Engineer: The target is thioredoxin from Planomicrobium sp. YIM 101495.

Target sequence: MAIVHGTDQNFKQEIAEGLVLVDFWATWCGPCKMIAPVLEELDAEMSDKVKIVKVDVDENQGTASDYGIMSIPTLLLMKDGETVDKVVGFRPKEALAELVNQHA

Starting minibinder: GEEEVIVFRKKDEESRRRFIDFLERYFPDMFDYEKMLDFAFSREEFIVDGGDDLKFEKKGNVLTVTMTTEEGKKYRLILINN

Predicted complex (target, then binder):
């Protein structure tokens, strides 16, 4: 499954079912962009277990606000529409994979 | 001391420029600092995590930067919007 770009219009639909890893980022944020290739690798290896949604906080302030995002980079792990875990800051692929496996 | 504190004023163009130049000197190409400042000062609170050596914390009219250089020198930069 390809990485999805979440917006204020589609976010609730995109996170409604299954295990979803949500990446909150911004174009001006270098560390946020360092996570991008990690997410591409994770998607290639684990797309049968987790869906990845990326949300630009500048363009989607409503979504960021609704989920209480007070820092970036931040990743939320969601299961069936509910937040089950949260990671602040950069994490390598292996750490994110372990997080996914803990909730799969 | 261990940590040097430097105060900058956002509304003073030269001071604001020196703040950005300081960050670009030690952390070039890590952020678009102009866009980051615009975002941070459009909100009451926000944190930008640059890893172990760089963190931005915005509260009210004040942006605080904690940073450690390659040489291990520690700085706290304070950008005040007033």
């Amino acid at each position: 499954m390809a990485i999805v770009h979440g917006t204020d219009q589609n976010f609730k639909q995109e996170i409604a079912e299954g295990l979803v890893l949500v990446d909150f980022w911004a174009t001006w944020c270098g560390p946020c962009k360092m996570i991008a290739p990690v997410l591409e690798e994770l998607d290639a290896e684990m797309s049968d277990k987790v869906k990845i949604v990326k949300v630009d906080v500048d363009e989607n302030q409503g979504t960021a606000s609704d989920y209480g995002i007070m820092s970036i980079p931040t990743l939320l792990l969601m299961k069936d529409g509910e937040t089950v875990d949260k990671v602040v800051g950069f994490r390598p692929k292996e750490a994110l994979a372990e997080l996914v496996n803990q909730h799969a | 001391g261990e940590e040097e504190v430097i105060v900058f004023r956002k509304k003073d163009e030269e001071s604001r420029r020196r703040f950005i130049d300081f960050l670009e000197r030690y952390f070039p190409d890590m952020f678009d600092y102009e866009k980051m400042l615009d975002f941070a000062f459009s909100r009451e609170e926000f944190i930008v995590d640059g890893g172990d050596d760089l963190k931005f914390e915005k509260k009210g009219n004040v942006l605080t930067v904690t940073m450690t250089t390659e040489e291990g020198k520690k700085y706290r930069l304070i950008l005040i919007n007033n």

Analyst: Every structure and effect here comes from prediction, not measurement.

Engineer: Are the binder mutations E2P, I47T and N61D together likely to harm binding?

Analyst: No, they likely help, and this becomes the baseline. On binder strand 2, T47 keeps isoleucine's backbone hydrogen bonds to target M70 and I72 and its contact with S71. Threonine is more polar but also β-branched, which suits a strand. Loop positions 2 and 61 make no lasting target contact, so the contacts don't explain the gain.

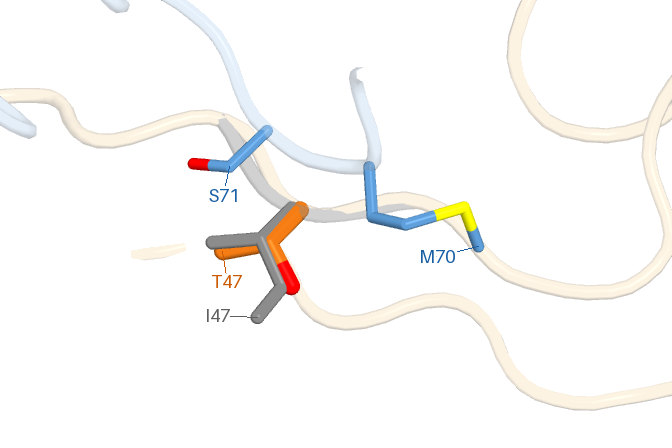
I47T beside target M70 and S71, with the old side chain gray, the new one orange and target residues blue. Each close-up shows one of several predicted models, with close polar atoms joined by dashes; some don't hold up in repeat predictions, and the text doesn't count them.

Engineer: How would you categorise M36Q, F39L and E45N together?

Analyst: Strongly affinity-reducing, by prediction, with no reliable binding arrangement. In the baseline, binder helix 2 sets M36 against target W28, and F39 against W28, V57 and D58, while E45 on strand 2 grazes target M70. A polar glutamine and smaller leucine may cover the tryptophan poorly, though neither is tested alone.

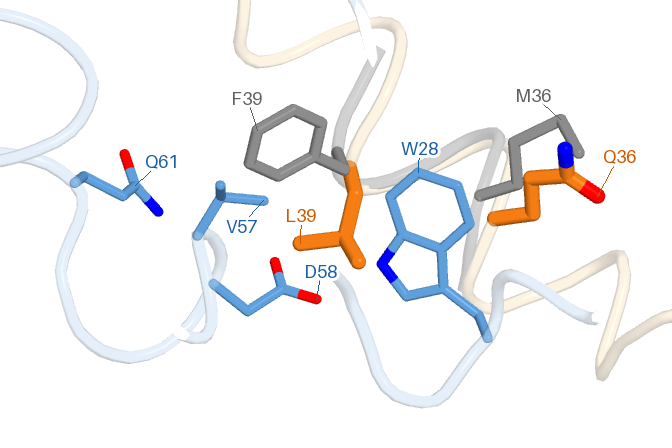
F39L and M36Q, overlaid on the earlier pose, near target W28, V57 and D58.

Engineer: Suppose K35W alone were introduced. What would happen?

Analyst: Binding would probably weaken sharply. K35, on helix 2, lies against target W28. Tryptophan keeps that contact, reaches target T27 and hydrogen-bonds to D58, so the contacts don't explain the loss. Perhaps a slender, positive side chain fits better near that aspartate.

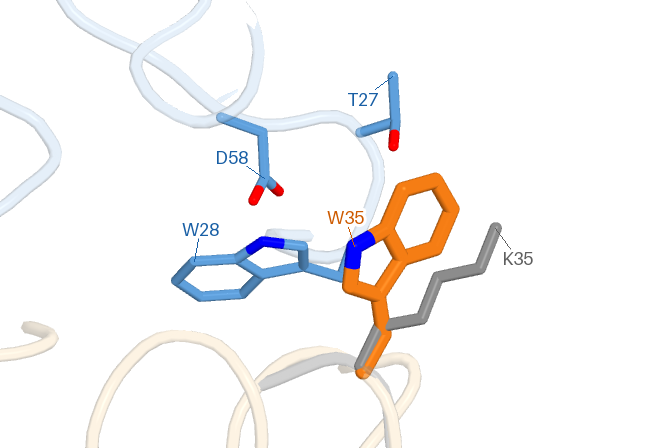
K35W with target T27, W28 and D58.

Engineer: Does F31V do anything to binding?

Analyst: Yes, it is predicted to weaken it. The binder's F31 loop residue nestles against target W28, C29 and P31, whereas valine only brushes T27 and W28. Its neighbors M30 and D32 lose their backbone hydrogen bonds to target G30 and W28. New contacts, including a salt bridge from binder K35 to target E59, don't compensate. The large ring seems to seat the loop.

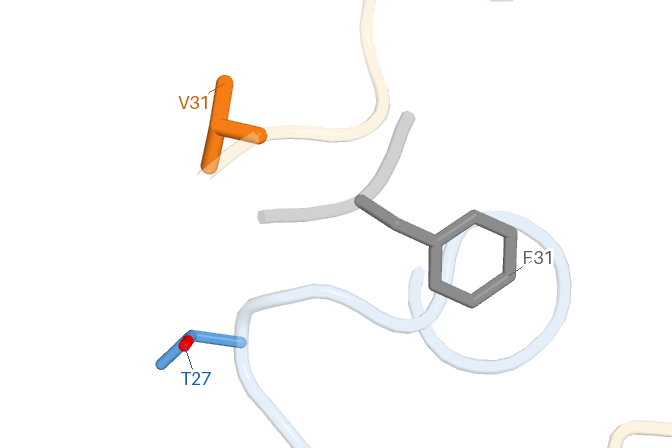
F31V near target T27, with the old binder overlaid on the new pose.

Engineer: Classify the variant combining F31V, F46V and V48I.

Analyst: Predicted to be strongly affinity-reducing, with no dependable placement. Besides shrinking F31, it alters strand 2, where F46 rests on target M70, S71 and I72, and V48 meets W28. Losing both rings plausibly removes too much nonpolar surface.

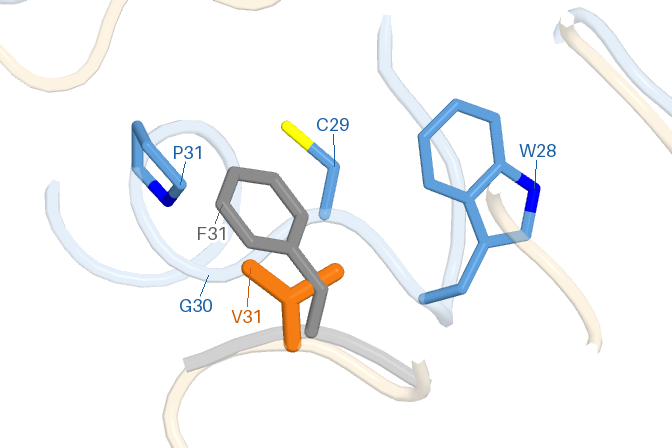
F31V with target W28, C29, G30 and P31.

Engineer: Are F39L, E45T and F46L likely to be harmful?

Analyst: Yes, likely very harmful, leaving the binder's position uncertain. Leucine stays hydrophobic but lacks the broad, flat face that F39 offers target W28 and F46 offers the M70 to I72 loop. That may be the cost, though E45T changes too.

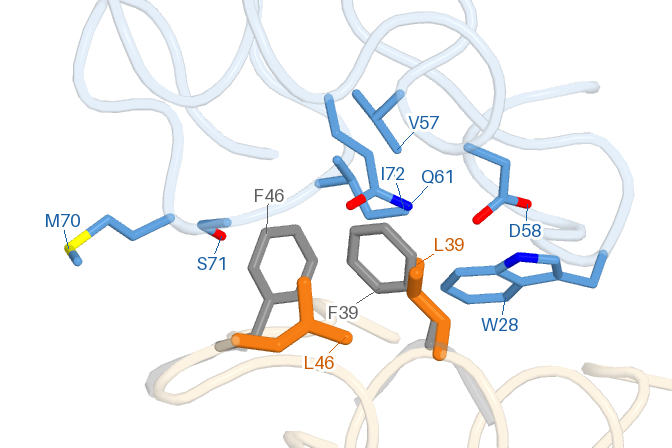
F39L and F46L with target W28, V57, D58, M70, S71 and I72.

Engineer: Where does E3P fall?

Analyst: Affinity-neutral, as modelled. Neither glutamate nor proline in this N-terminal loop holds a target contact. The baseline stays.

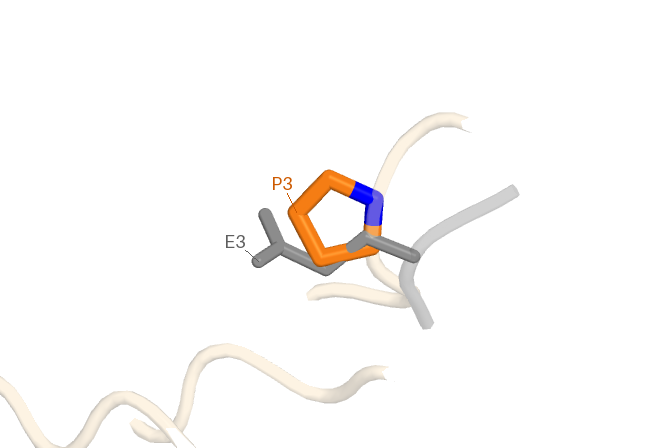
E3P, with no target residue close enough to draw.

Engineer: Suppose we introduce R25K?

Analyst: Probably little change, so it isn't kept. This helix 1 position stays positive and makes no sustained target contact either way.

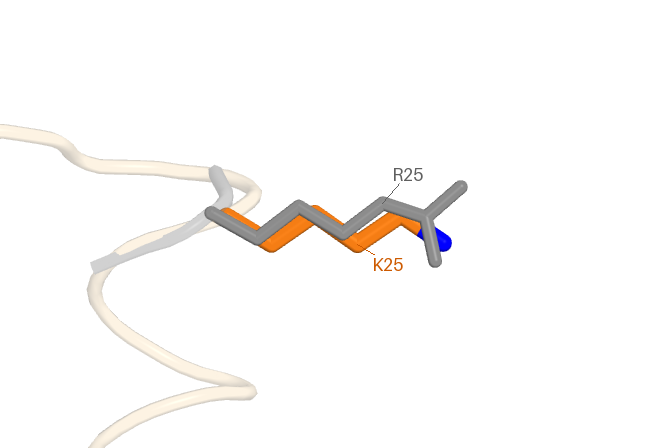
R25K, with no target residue nearby.

Engineer: Does D32E affect binding at all?

Analyst: Yes, it is expected to strengthen it, and it joins the baseline. Both acids in this binder loop lie against target W28 and share a backbone hydrogen bond with it. Glutamate reaches farther, but the contacts show no reason for the gain.

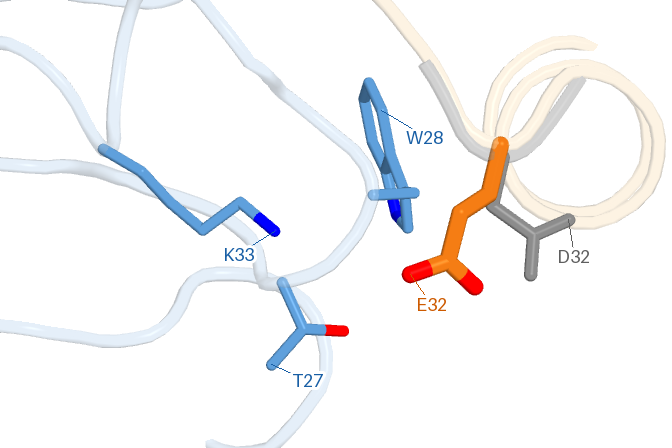
D32E with target T27, W28 and K33.

Engineer: How do you classify M36Q, F39Y and R43D together?

Analyst: Strongly affinity-reducing in the prediction, which finds no trustworthy fit. Glutamine and tyrosine add polar groups where M36 and F39 cover target W28. R43D reverses the charge of a loop residue skimming target Q61 and I69. Burying polar groups may be costly, but the effects can't be separated.

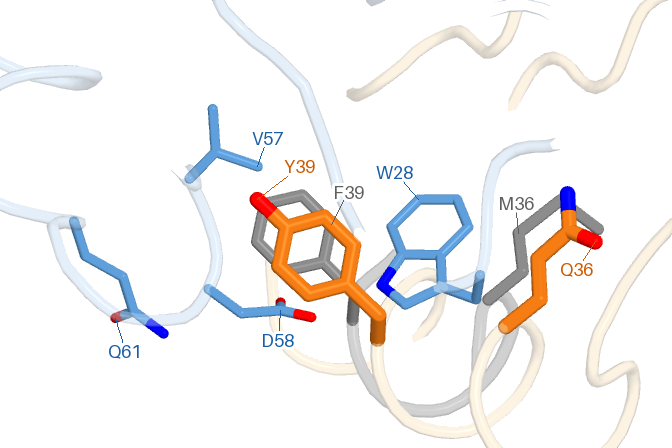
F39Y and M36Q with target W28, V57 and D58.

Engineer: Would K35H, F39L and F46L hurt binding?

Analyst: Yes, likely severely, with no convincing complex. The same two phenylalanines shrink again, and a short ring replaces the flexible lysine beside target W28. This fits a need for the aromatic pair without proving it.

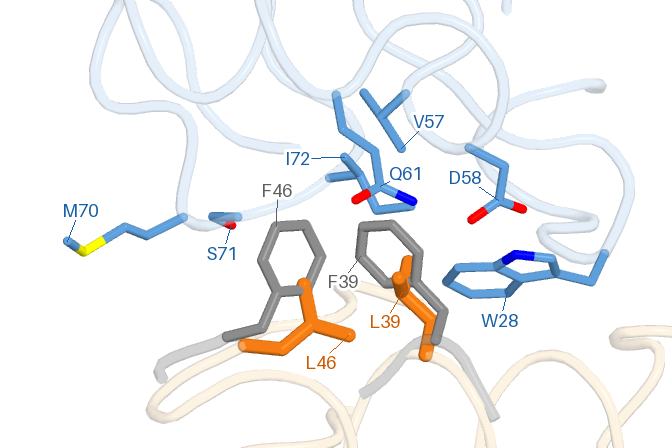
F39L and F46L with target W28, V57, M70 and I72.

Engineer: What category is R17Q?

Analyst: Computed as affinity-neutral, and not carried forward. It removes a charge from helix 1, where neither residue engages the target.

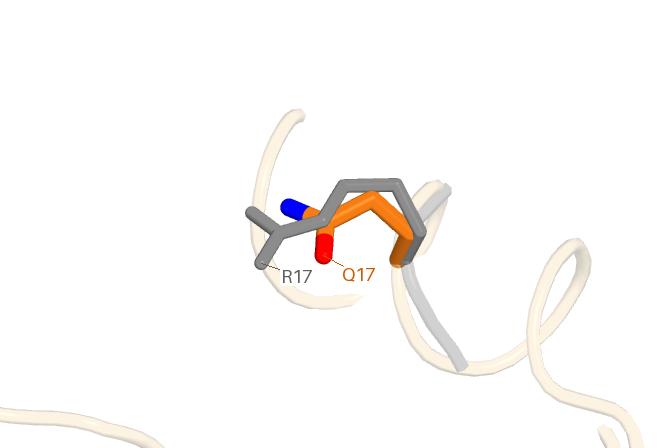
R17Q, with no target residue in range.

Engineer: What would happen with E14K?

Analyst: Probably little change. This helix 1 charge reversal makes no lasting target contact. Binder F39 picks up target Q61, without evident benefit, and the baseline stands.

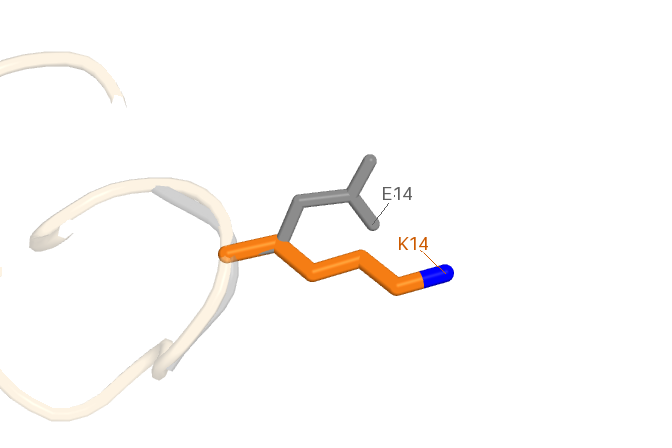
E14K, with no target residue close by.

Engineer: Does I6L do anything to binding?

Analyst: Not really, it is predicted to be neutral and isn't kept. The strand 1 residue stays hydrophobic and out of steady contact with the target.

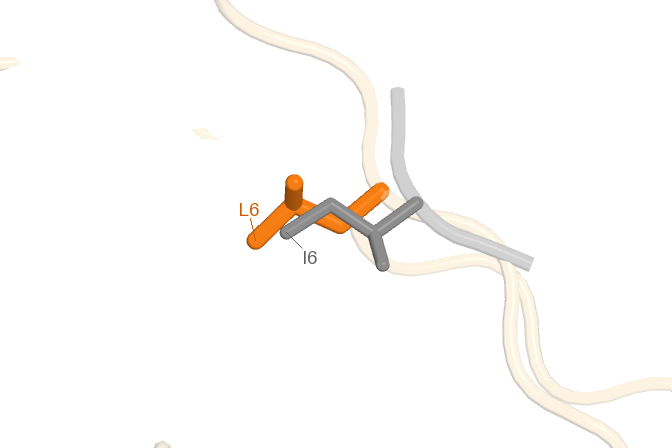
I6L, with no target residue near enough to show.

Engineer: Classify F31I with F39P and R43S.

Analyst: Strongly affinity-reducing, as modelled. Isoleucine only grazes target W28 through P31, where phenylalanine sat snugly. Proline loses F39's contacts with target W28, V57 and D58, and may distort helix 2. S43 brushes target M70 instead of Q61 and I69. Binder V48 gains target I72, apparently too little to offset the lost rings.

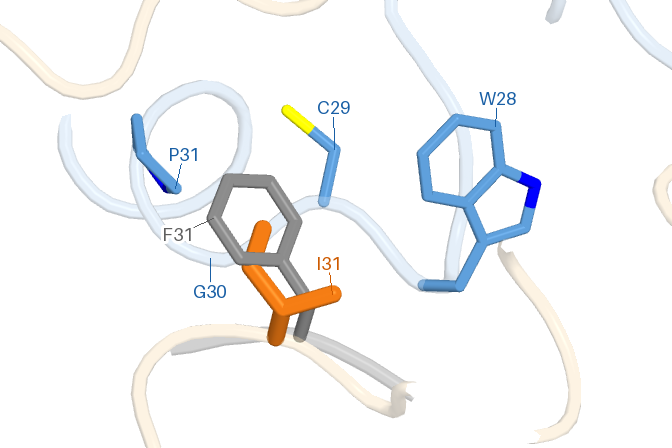
F31I with target W28, C29, G30 and P31.

Engineer: Are E32D, A40L and E45K likely to be harmful?

Analyst: No, likely beneficial, and this becomes the baseline. Position 32 returns to aspartate with the same contacts to target W28, and position 40 on helix 2 has no steady target contact as alanine or leucine. K45 settles against target M70, which glutamate only grazed. Lysine's long hydrocarbon stem may suit methionine, but no trial isolates it.

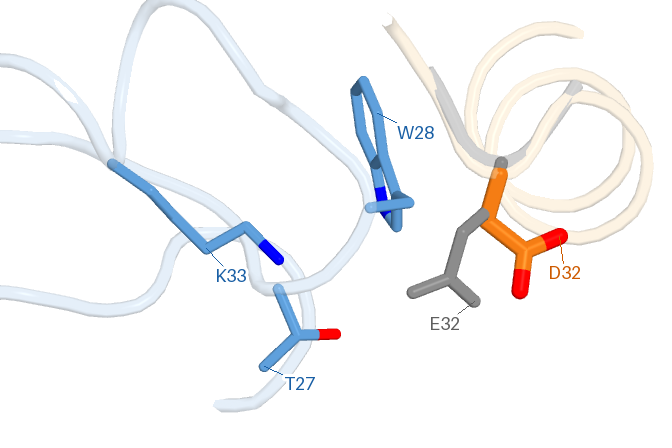
E32D with target T27, W28 and K33.

Engineer: How would you categorise M30V, F31H and R43N?

Analyst: Predicted to be strongly affinity-reducing. V30 keeps the backbone hydrogen bond to target G30 but loses methionine's contact with P31. H31 still meets target C29 and P31 and hydrogen-bonds to G30's backbone, but loses W28. N43 gives up arginine's faint contacts, while binder T47 gains a backbone hydrogen bond to target S71. The added bonds seem a poor trade for nonpolar contact.

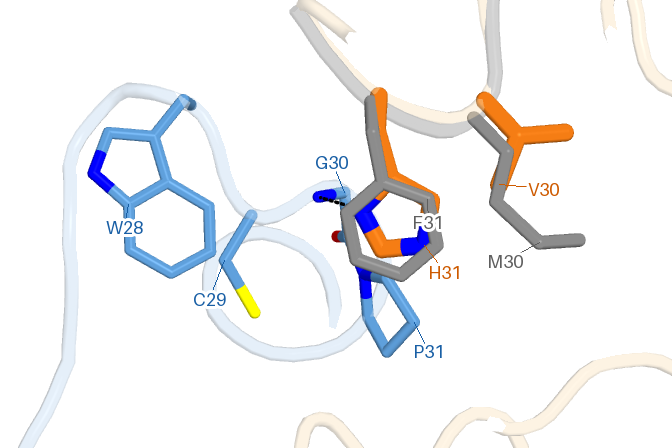
F31H and M30V with target W28, C29, G30 and P31.

Engineer: Which design is best overall?

Analyst: The one carrying E2P, A40L, E45K, I47T and N61D, with D32 restored. Its predicted binding is far better than the start's, and its interface is modelled with confidence.

Final sequence: GPEEVIVFRKKDEESRRRFIDFLERYFPDMFDYEKMLDFLFSREKFTVDGGDDLKFEKKGDVLTVTMTTEEGKKYRLILINN

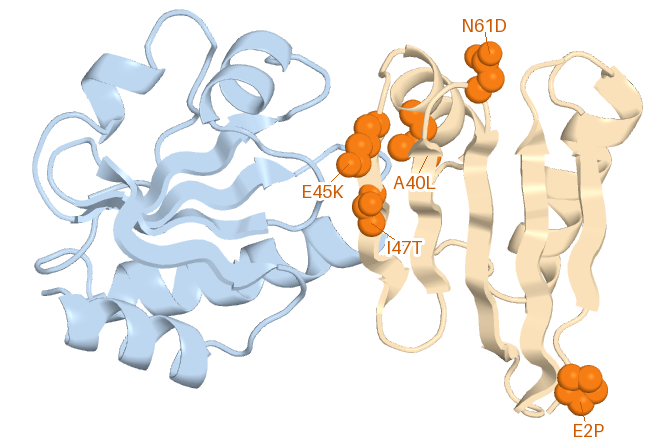
The final complex, with the target pale blue, the binder pale orange and side chains that differ from the start as orange spheres.

Engineer: What does this target want from a binder?

Analyst: The predictions favor enclosing target W28 with binder F31, K35, M36, F39 and V48, while binder M30 and D32 hydrogen-bond through the backbone to target G30 and W28. Position 32 accepts either acid. They also favor a strand whose backbone, at 47 and 49, pairs with target M70 and I72, with F46 and K45 covering that methionine.

The single mutations support a large ring at 31 and a slender lysine at 35. Combined mutations suggest keeping phenylalanine at 39 and 46 and methionine at 30 and 36. Avoid shrinking these nonpolar side chains, making them more polar, or putting tryptophan at 35, even when a new hydrogen bond appears. Single changes away from the interface make little predicted difference.